The starting design is a 120-residue nanobody that lies across a helix and a neighbouring strand of its target, a bacterial stress responsive protein. Every structure here is computed, and every gain or loss is an estimate rather than a measurement.

Target sequence: MLKHIVLWKIKNEFQGVPKYQLIQEFKEKLERLPELISDIIHLQVFVNFEGEGEQFCDICLFSIHADRDSLKRYDAHPEHQKVLSFAKNIVTERRVVDALS

Starting nanobody: QVQLQESGGGLVQAGGSLRLSCAASGSSFDRYIFDWDRQAPGKQRELVATITSRGVTTYADSVKGRFTISRDNAKNTVYLQMNSLKPEDTAVYYCNAATFGRSGKLEDYWGQGTQVTVSS

The two are predicted to dock like this:
Amino acid sequence: MLKHIVLWKIKNEFQGVPKYQLIQEFKEKLERLPELISDIIHLQVFVNFEGEGEQFCDICLFSIHADRDSLKRYDAHPEHQKVLSFAKNIVTERRVVDALS
Amino acid sequence: QVQLQESGGGLVQAGGSLRLSCAASGSSFDRYIFDWDRQAPGKQRELVATITSRGVTTYADSVKGRFTISRDNAKNTVYLQMNSLKPEDTAVYYCNAATFGRSGKLEDYWGQGTQVTVSS
């Protein structure tokens, strides 16, 4: 199985919407993806509860996919692409780990 | 790095149409997500439409069914087709290109804007 881990930093605000609400909207959009994309075996979202400073990220996605081809189909899926459009507006930084198990 | 040049704005009667163009120069056009945003006098900048590197489009509710964003990767150009224009569409329209750089940080670039004025 392939483990897909993504960490993001989120803007302090976007169009008058504060950071905590941007994070909740992003989390909700991510959490709907398993209903829409069959290539997701597991998906979990974590929100950083306390960290400040450059070393901390704000939100994390952990997902499990069958293999590399399944991850590619997930990445290209229109519903995932819509979430990327939203993320582009609110994300300042993105880091990724893909690991085989 | 990318430089963006908008064109196609102008004065149009309500119910009319305009097509905006955003010509991109520089490398890696295929990797960018592009937006059209607009800003009316005294208002905040508003996201109008987005097209991903894979061609998936999204729209603000205020323009759904009337506006169409598209991209031509061969011409390094993004378009906004605006139909059934209303006076409330009057604004300066901006093109934005964004991608994540090697540092993982979002890098984005804006054009200078093009004025669209819709008369009643």
């Amino acid at each position: 199985m392939l483990k897909h881990i993504v960490l993001w930093k989120i803007k302090n605000e976007f169009q008058g919407v504060p950071k905590y609400q941007l994070i909740q909207e992003f989390k909700e959009k991510l959490e709907r993806l398993p209903e829409l994309i069959s290539d997701i075996i597991h998906l979990q979202v974590f929100v950083n509860f306390e960290g400040e400073g450059e070393q901390f990220c704000d939100i994390c996605l952990f997902s499990i996919h069958a293999d590399r081809d399944s991850l590619k189909r997930y990445d290209a899926h229109p519903e995932h692409q819509k979430v990327l459009s939203f993320a582009k507006n609110i994300v300042t930084e993105r880091r990724v780990v893909d690991a085989l198990s | 790095q990318v430089q963006l040049q908008e064109s196609g704005g102008g004065l149009v009667q309500a119910g009319g149409s305009l097509r905006l163009s955003c010509a991109a120069s520089g490398s890696s056009f295929d990797r960018y997500i592009f937006d059209w945003d607009r800003q009316a006098p005294g208002k905040q900048r508003e996201l109008v439409a987005t097209i991903t590197s894979r061609g998936v489009t999204t729209y603000a509710d205020s323009v759904k069914g009337r506006f169409t964003i598209s991209r031509d990767n061969a011409k390094n150009t993004v378009y906004l087709q605006m139909n059934s224009l209303k006076p409330e569409d009057t604004a300066v329209y901006y093109c934005n290109a964004a991608t994540f750089g090697r540092s993982g940080k979002l890098e984005d670039y804006w054009g200078q804007g093009t004025q669209v004025t819709v008369s009643s």

Numbering runs sequentially along each chain, not by an antibody scheme. The binder's CDR2 loop covers target D75, A76, P78, Q81, K82 and S85. Binder I33, D35, N96 and A98 surround target K88, with D35 forming a salt bridge. CDR3 follows the target from V91 to R95, making backbone hydrogen bonds along the strand. All substitutions are in the binder, and each trial is compared with the parent sequence, the best design so far.

Would you keep the T50W, T52S variant or drop it? Drop it; predicted binding suffers. In CDR2, W50 touches target S85 just as threonine does, so its bulk gains no new partner. S52 keeps the hydrogen bond to target Q81 but, a methyl group smaller, no longer rests against it. Binder I33 also loses target K88.

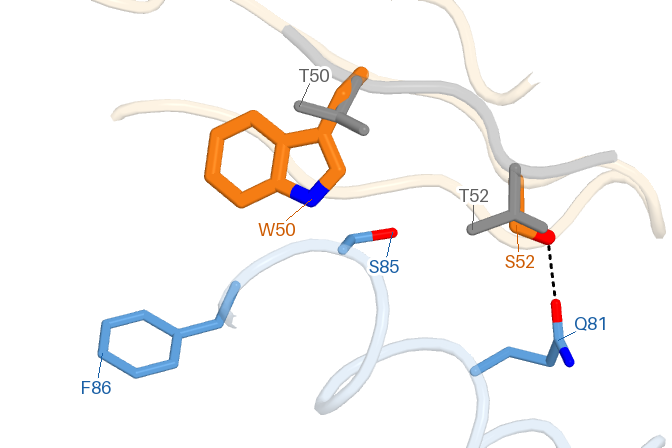
T50W and T52S near target Q81, S85 and F86, with old side chains gray, new ones orange and target residues blue. The close-ups each come from a single predicted structure, whose polar contacts are dashed; only those that persist from model to model count as bonds in the text.

Imagine the parent sequence with V56N, G104N and K105R. How would its affinity compare? Predicted affinity is far lower, and no reliable pose emerges. In the parent, V56 sits against target P78 and Q81, G104 pairs backbones with target R94, and K105 lies along target E93. Polar asparagine may be a poor match for the proline ring.

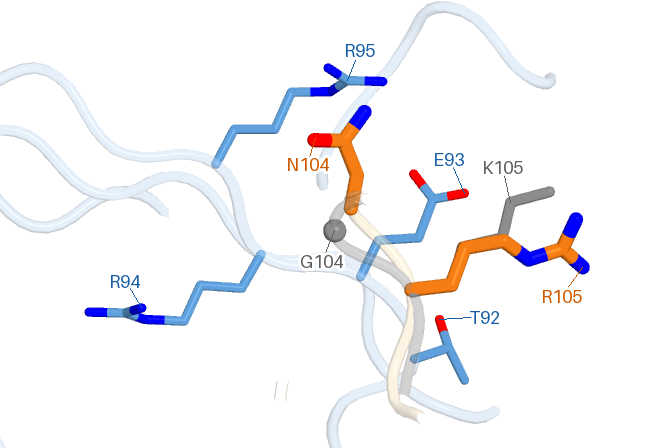
G104N and K105R beside target T92 to R95.

What do T58N and S103N do to target engagement? They probably weaken it. T58 in CDR2 leans on target K82, whereas N58 finds no lasting partner. N103 in CDR3 preserves the backbone hydrogen bond to target R95, so position 58 is the likelier cause.

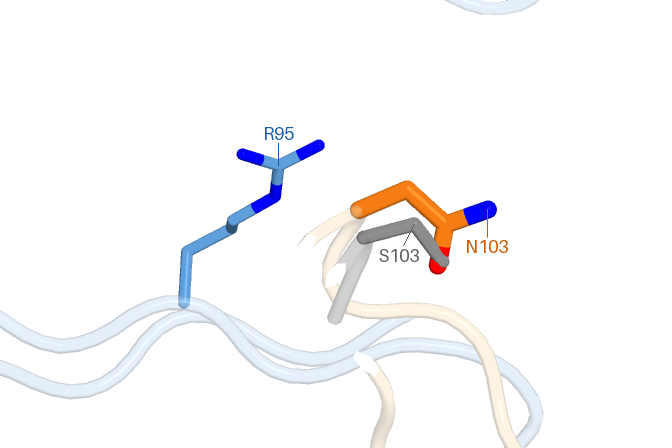
S103N beside target R95.

What would you expect I33V, T58S and F100L to do to binding? They are predicted to weaken it greatly, leaving the pose uncertain. Each shrinks a side chain that touches the target: I33 at K88, T58 at K82, and F100 across V91, E93 and R94. Together they may remove too much contact surface.

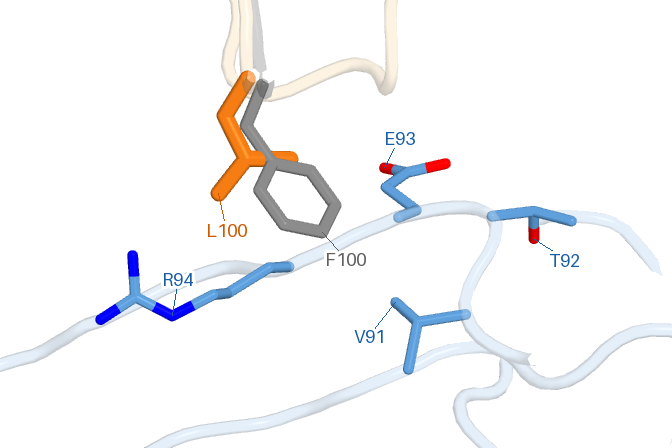
F100L laid onto the earlier design's pose, with target V91 to R94.

Will I33W, T52V and T58K let the binder engage more strongly? No, far less strongly in the prediction, with no dependable placement. Valine lacks the hydroxyl that T52 can offer target Q81. Tryptophan adds bulk beside target K88, and lysine brings a like charge toward target K82. Any of these could contribute.

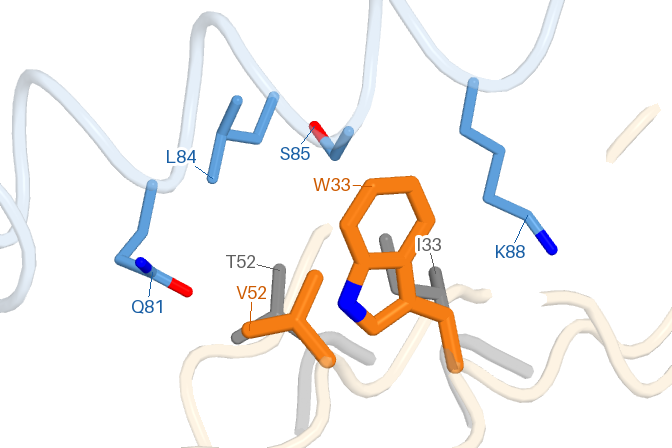
T52V and I33W near target Q81, L84, S85 and K88.

Is there any binding benefit from N96D and G104S? None; the pair is a predicted liability. D96 turns a hydrogen bond with target K88 into a salt bridge, and S104 adds contacts with target E93 and R95. However, binder S103 loses its bond to target R95, while K105 and L106 lose their packing against target E93 and T92. A side chain at 104 may unsettle the loop.

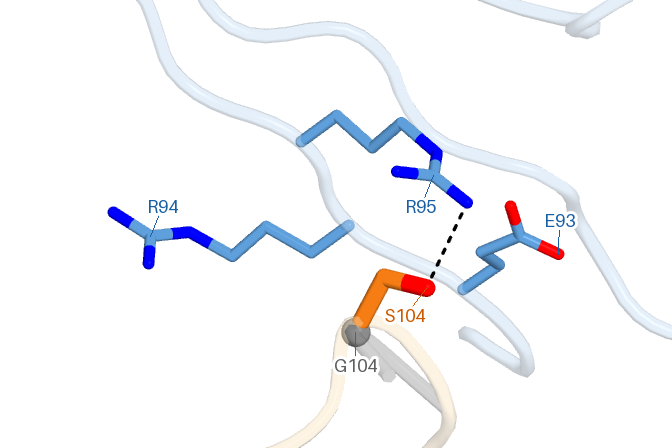
G104S beside target E93, R94 and R95.

Would you keep or drop a variant with D35S, R54H and K105S? Drop it; computed binding declines. S35 offers target K88 only a hydrogen bond in place of a salt bridge. H54 bonds to target Q81 but gives up the salt bridge to target D75, and S105 scarcely reaches target E93. A new hydrogen bond from binder T50 to target S85 apparently cannot compensate.

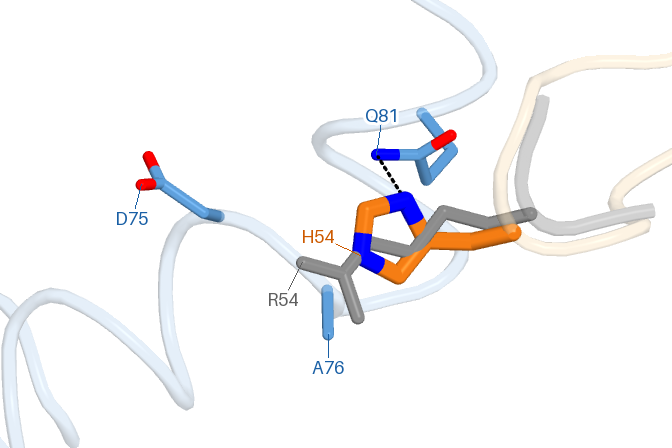
R54H near target D75, A76 and Q81.

Suppose the binder differs from the parent only by R54H, T58Y and R102W. How does its affinity compare? Expected affinity is much lower, and the pose is unresolved. Two large rings replace T58, which meets target K82, and R102, which only grazes target R95. Since the previous trial yields a pose with H54, these rings are the stronger suspects.

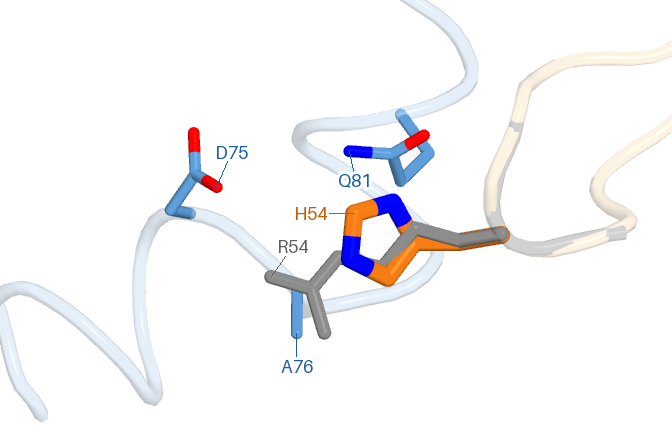
R54H with target D75, A76 and Q81.

What follows for target engagement from T52Q, F100T and G104N? It is probably much weaker, with no trustworthy pose. The variant lengthens the side chain facing target Q81, removes the ring covering target V91, and replaces the flexible glycine opposite target R94. Their effects cannot be separated.

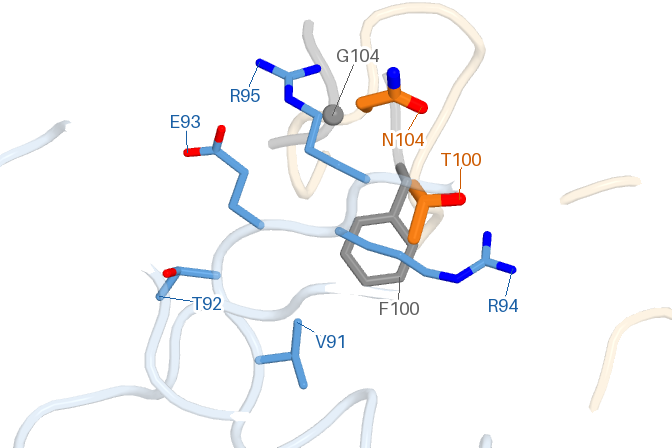
F100T and G104N laid onto the earlier design's pose, with target V91 to R95.

How would you expect I33F, R54G and T99I to affect binding strength? They probably weaken it. F33 in CDR1 reaches target L84 as well as K88, but G54 loses target D75 and A76, holding Q81 only through a backbone hydrogen bond. Binder V56 shifts from target P78 to K82, while T50 and T52 gain contacts with target S85. Position 99 has no stable partner either way. The reseating of CDR2 may be the cost.

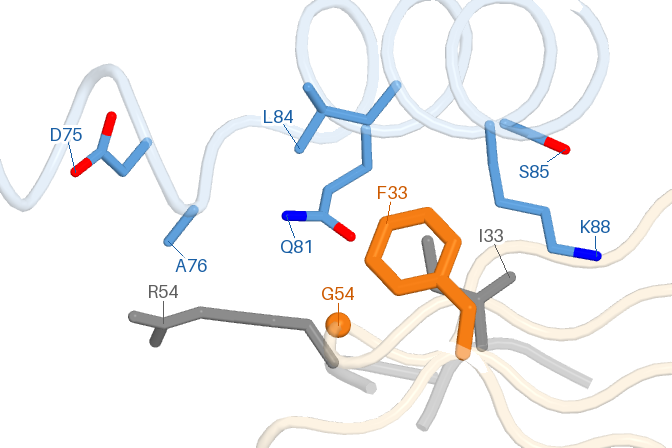
I33F and R54G near target D75, A76, Q81, L84, S85 and K88.

Will I33F, T58V and F100Y make the binder engage more strongly? Yes, it is predicted to, and this variant becomes the parent sequence. Where isoleucine meets only target K88, F33 spreads over L84, S85 and K88, plausibly a better nonpolar fit to the helix. Y100 retains target V91 and R94 but releases E93. V58 merely brushes target K82 and S85, and binder N96 loses its hydrogen bond to target K88. No one substitution can claim the gain.

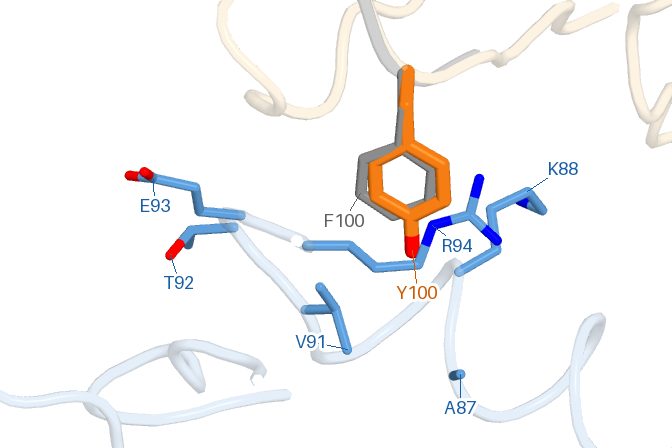
F100Y with target A87, K88 and V91 to R94.

Do V56M, S103I and G104Y bring any binding benefit? None; they are a large predicted liability, and the binder cannot be placed reliably. Methionine lengthens the side chain against target P78 and Q81. The other two put bulk where the binder's backbone bonds to target R94 and R95, which may prevent that close approach.

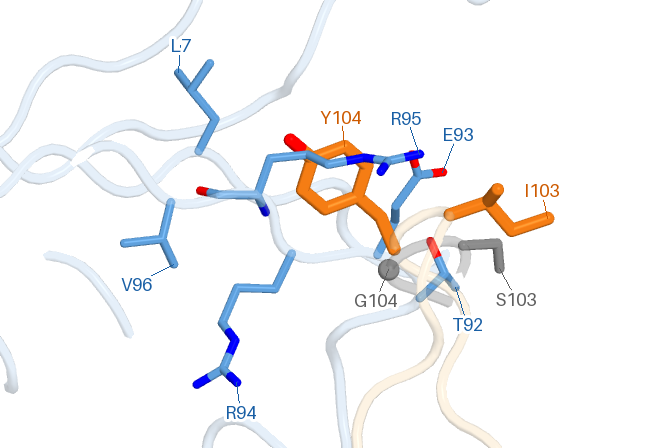
G104Y and S103I laid onto the earlier design's pose, with target L7 and T92 to V96.

Is the S53P, S103N variant one to keep or to drop? Keep it; predicted binding improves, making it the new parent sequence. The contacts do not explain why: position 53 still only skims target Q81, and position 103 keeps its backbone bond to target R95. Proline might stiffen CDR2 usefully. S103N also appears in an earlier losing pair, so its own value is uncertain.

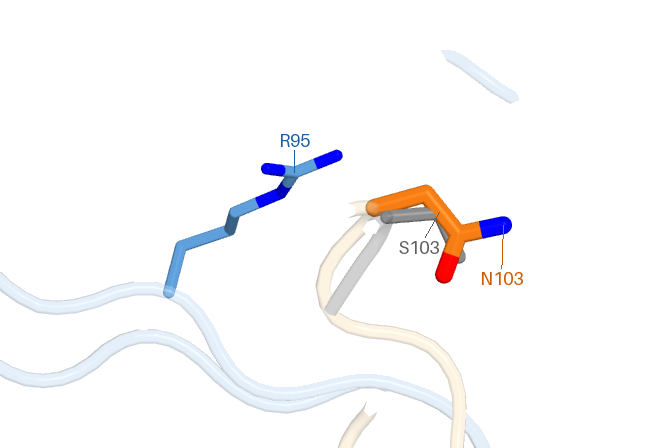
S103N next to target R95.

Picture the parent sequence with D30S, R54K and N96H. How would its affinity compare? Predicted affinity is higher, and all three are carried forward. Again the contacts offer no explanation. K54 stays against target Q81 but loses A76 and the D75 salt bridge. Neither S30 nor H96 holds a steady contact, and binder V58 and A98 withdraw from target K82 and K88. The D75 bridge thus appears dispensable.

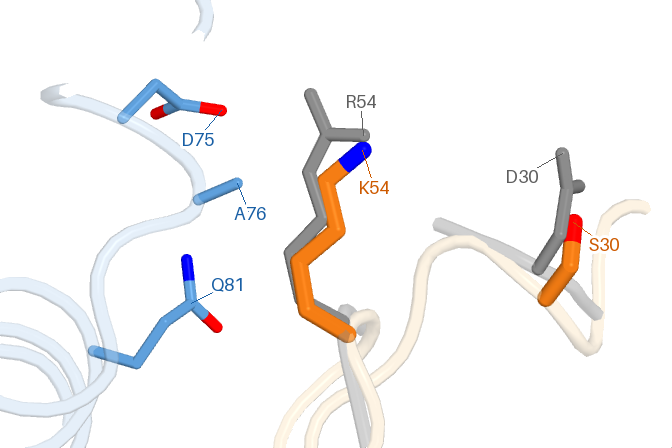
R54K and D30S, with target D75, A76 and Q81.

What is the consequence of N103R, K105G and L106Y for engagement? It is probably far weaker. The backbone bonds from 103 and 106 to target R95 and T92 survive, and Y106 adds a hydrogen bond to the backbone of target K88. Yet Y106 loses leucine's packing against target T92, and G105 has no side chain to lay along target E93. R103 also brings positive charge near target R95. Backbone bonds alone seem insufficient.

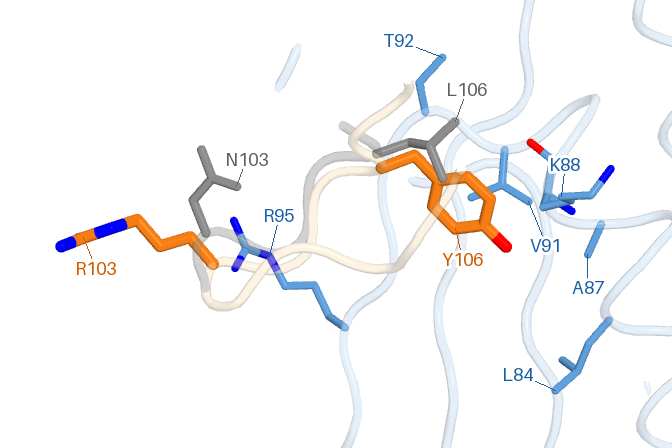
L106Y and N103R with target L84, A87, K88, V91, T92 and R95.

What, if anything, should T52I and Y100L do to binding? They are expected to weaken it sharply, and no convincing pose remains. Isoleucine cannot replace threonine's side-chain hydrogen bond to target Q81, and leucine lacks the flat ring that covers target V91 and R94. Both echo earlier variants whose poses are also uncertain.

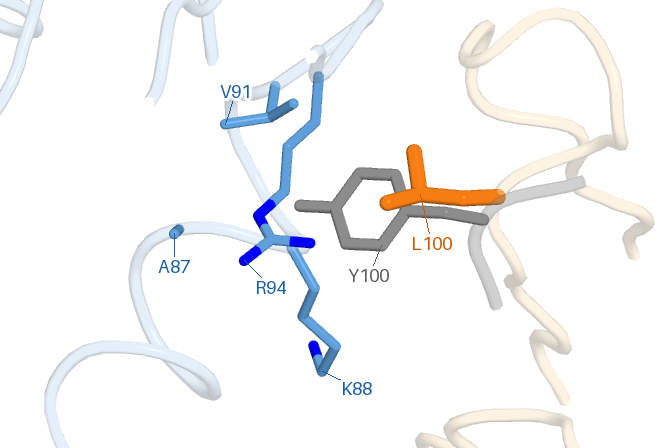
Y100L near target A87, K88, V91 and R94.

Will K54A, Y100F and N103S strengthen engagement? No, it is computed to be far weaker. A54 still touches target Q81, F100 regains target E93, and S103 keeps the backbone bond to target R95. The only contact lost is between binder L106 and target K88, which hardly explains so large a fall.

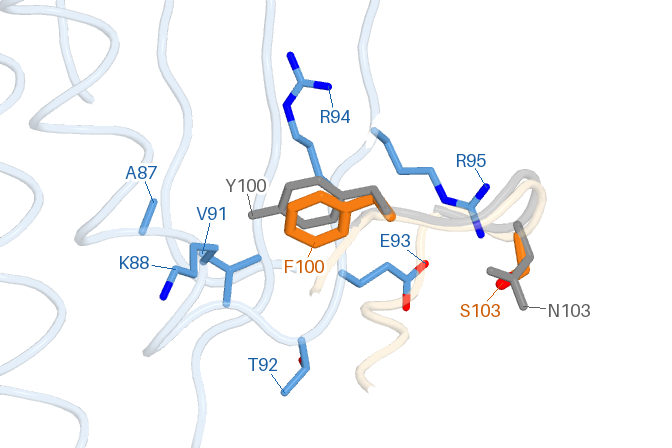
Y100F and N103S with target A87, K88 and V91 to R95.

Is any binding benefit to be had from V56A and L106G? None; the predicted penalty is large. A56 keeps target Q81 but no longer reaches P78. G106 loses target K88 and the backbone pairing with target T92, which it now hardly touches. Binder T50 and V58 pick up target S85 and K82, apparently too little to replace the lost nonpolar contacts.

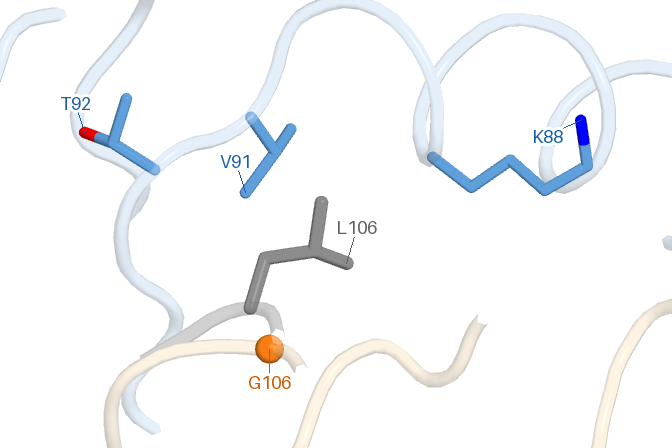
L106G near target K88, V91 and T92.

The best design overall carries D30S, I33F, S53P, R54K, T58V, N96H, F100Y and S103N. It is predicted to bind far better than the start, with a confidently modelled interface.

Final nanobody: QVQLQESGGGLVQAGGSLRLSCAASGSSFSRYFFDWDRQAPGKQRELVATITPKGVTVYADSVKGRFTISRDNAKNTVYLQMNSLKPEDTAVYYCHAATYGRNGKLEDYWGQGTQVTVSS

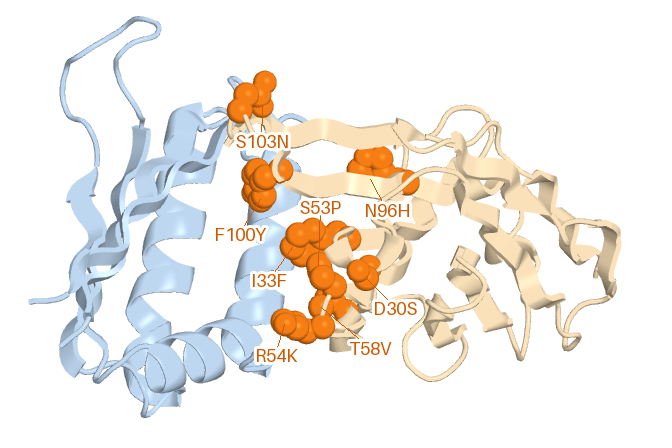
The whole final complex, with the target pale blue, the binder pale orange and side chains that differ from the start as orange spheres.

The predictions favor a binder that holds both the helix and the strand, although every trial combines substitutions, so each preference is an inference. On the helix, they favor phenylalanine at 33 over target L84, S85 and K88, and acidic D35 paired with target K88. They also favor small, hydroxyl-bearing T52 at target Q81 and compact V56 against target P78. Lysine serves at 54 without a salt bridge to target D75.

Along the strand, they favor an aromatic ring at 100, tyrosine in the best design, over target V91 and R94. Binder N103, G104 and L106 supply backbone bonds to target R95, R94 and T92, supported by the long K105 side chain along target E93 and by leucine against target K88 and T92. The changes to avoid are removing the ring at 100 or the hydroxyl at 52, adding a side chain at 104, and trimming 56, 105 or 106. Extra hydrogen bonds or salt bridges do not by themselves promise better predicted binding.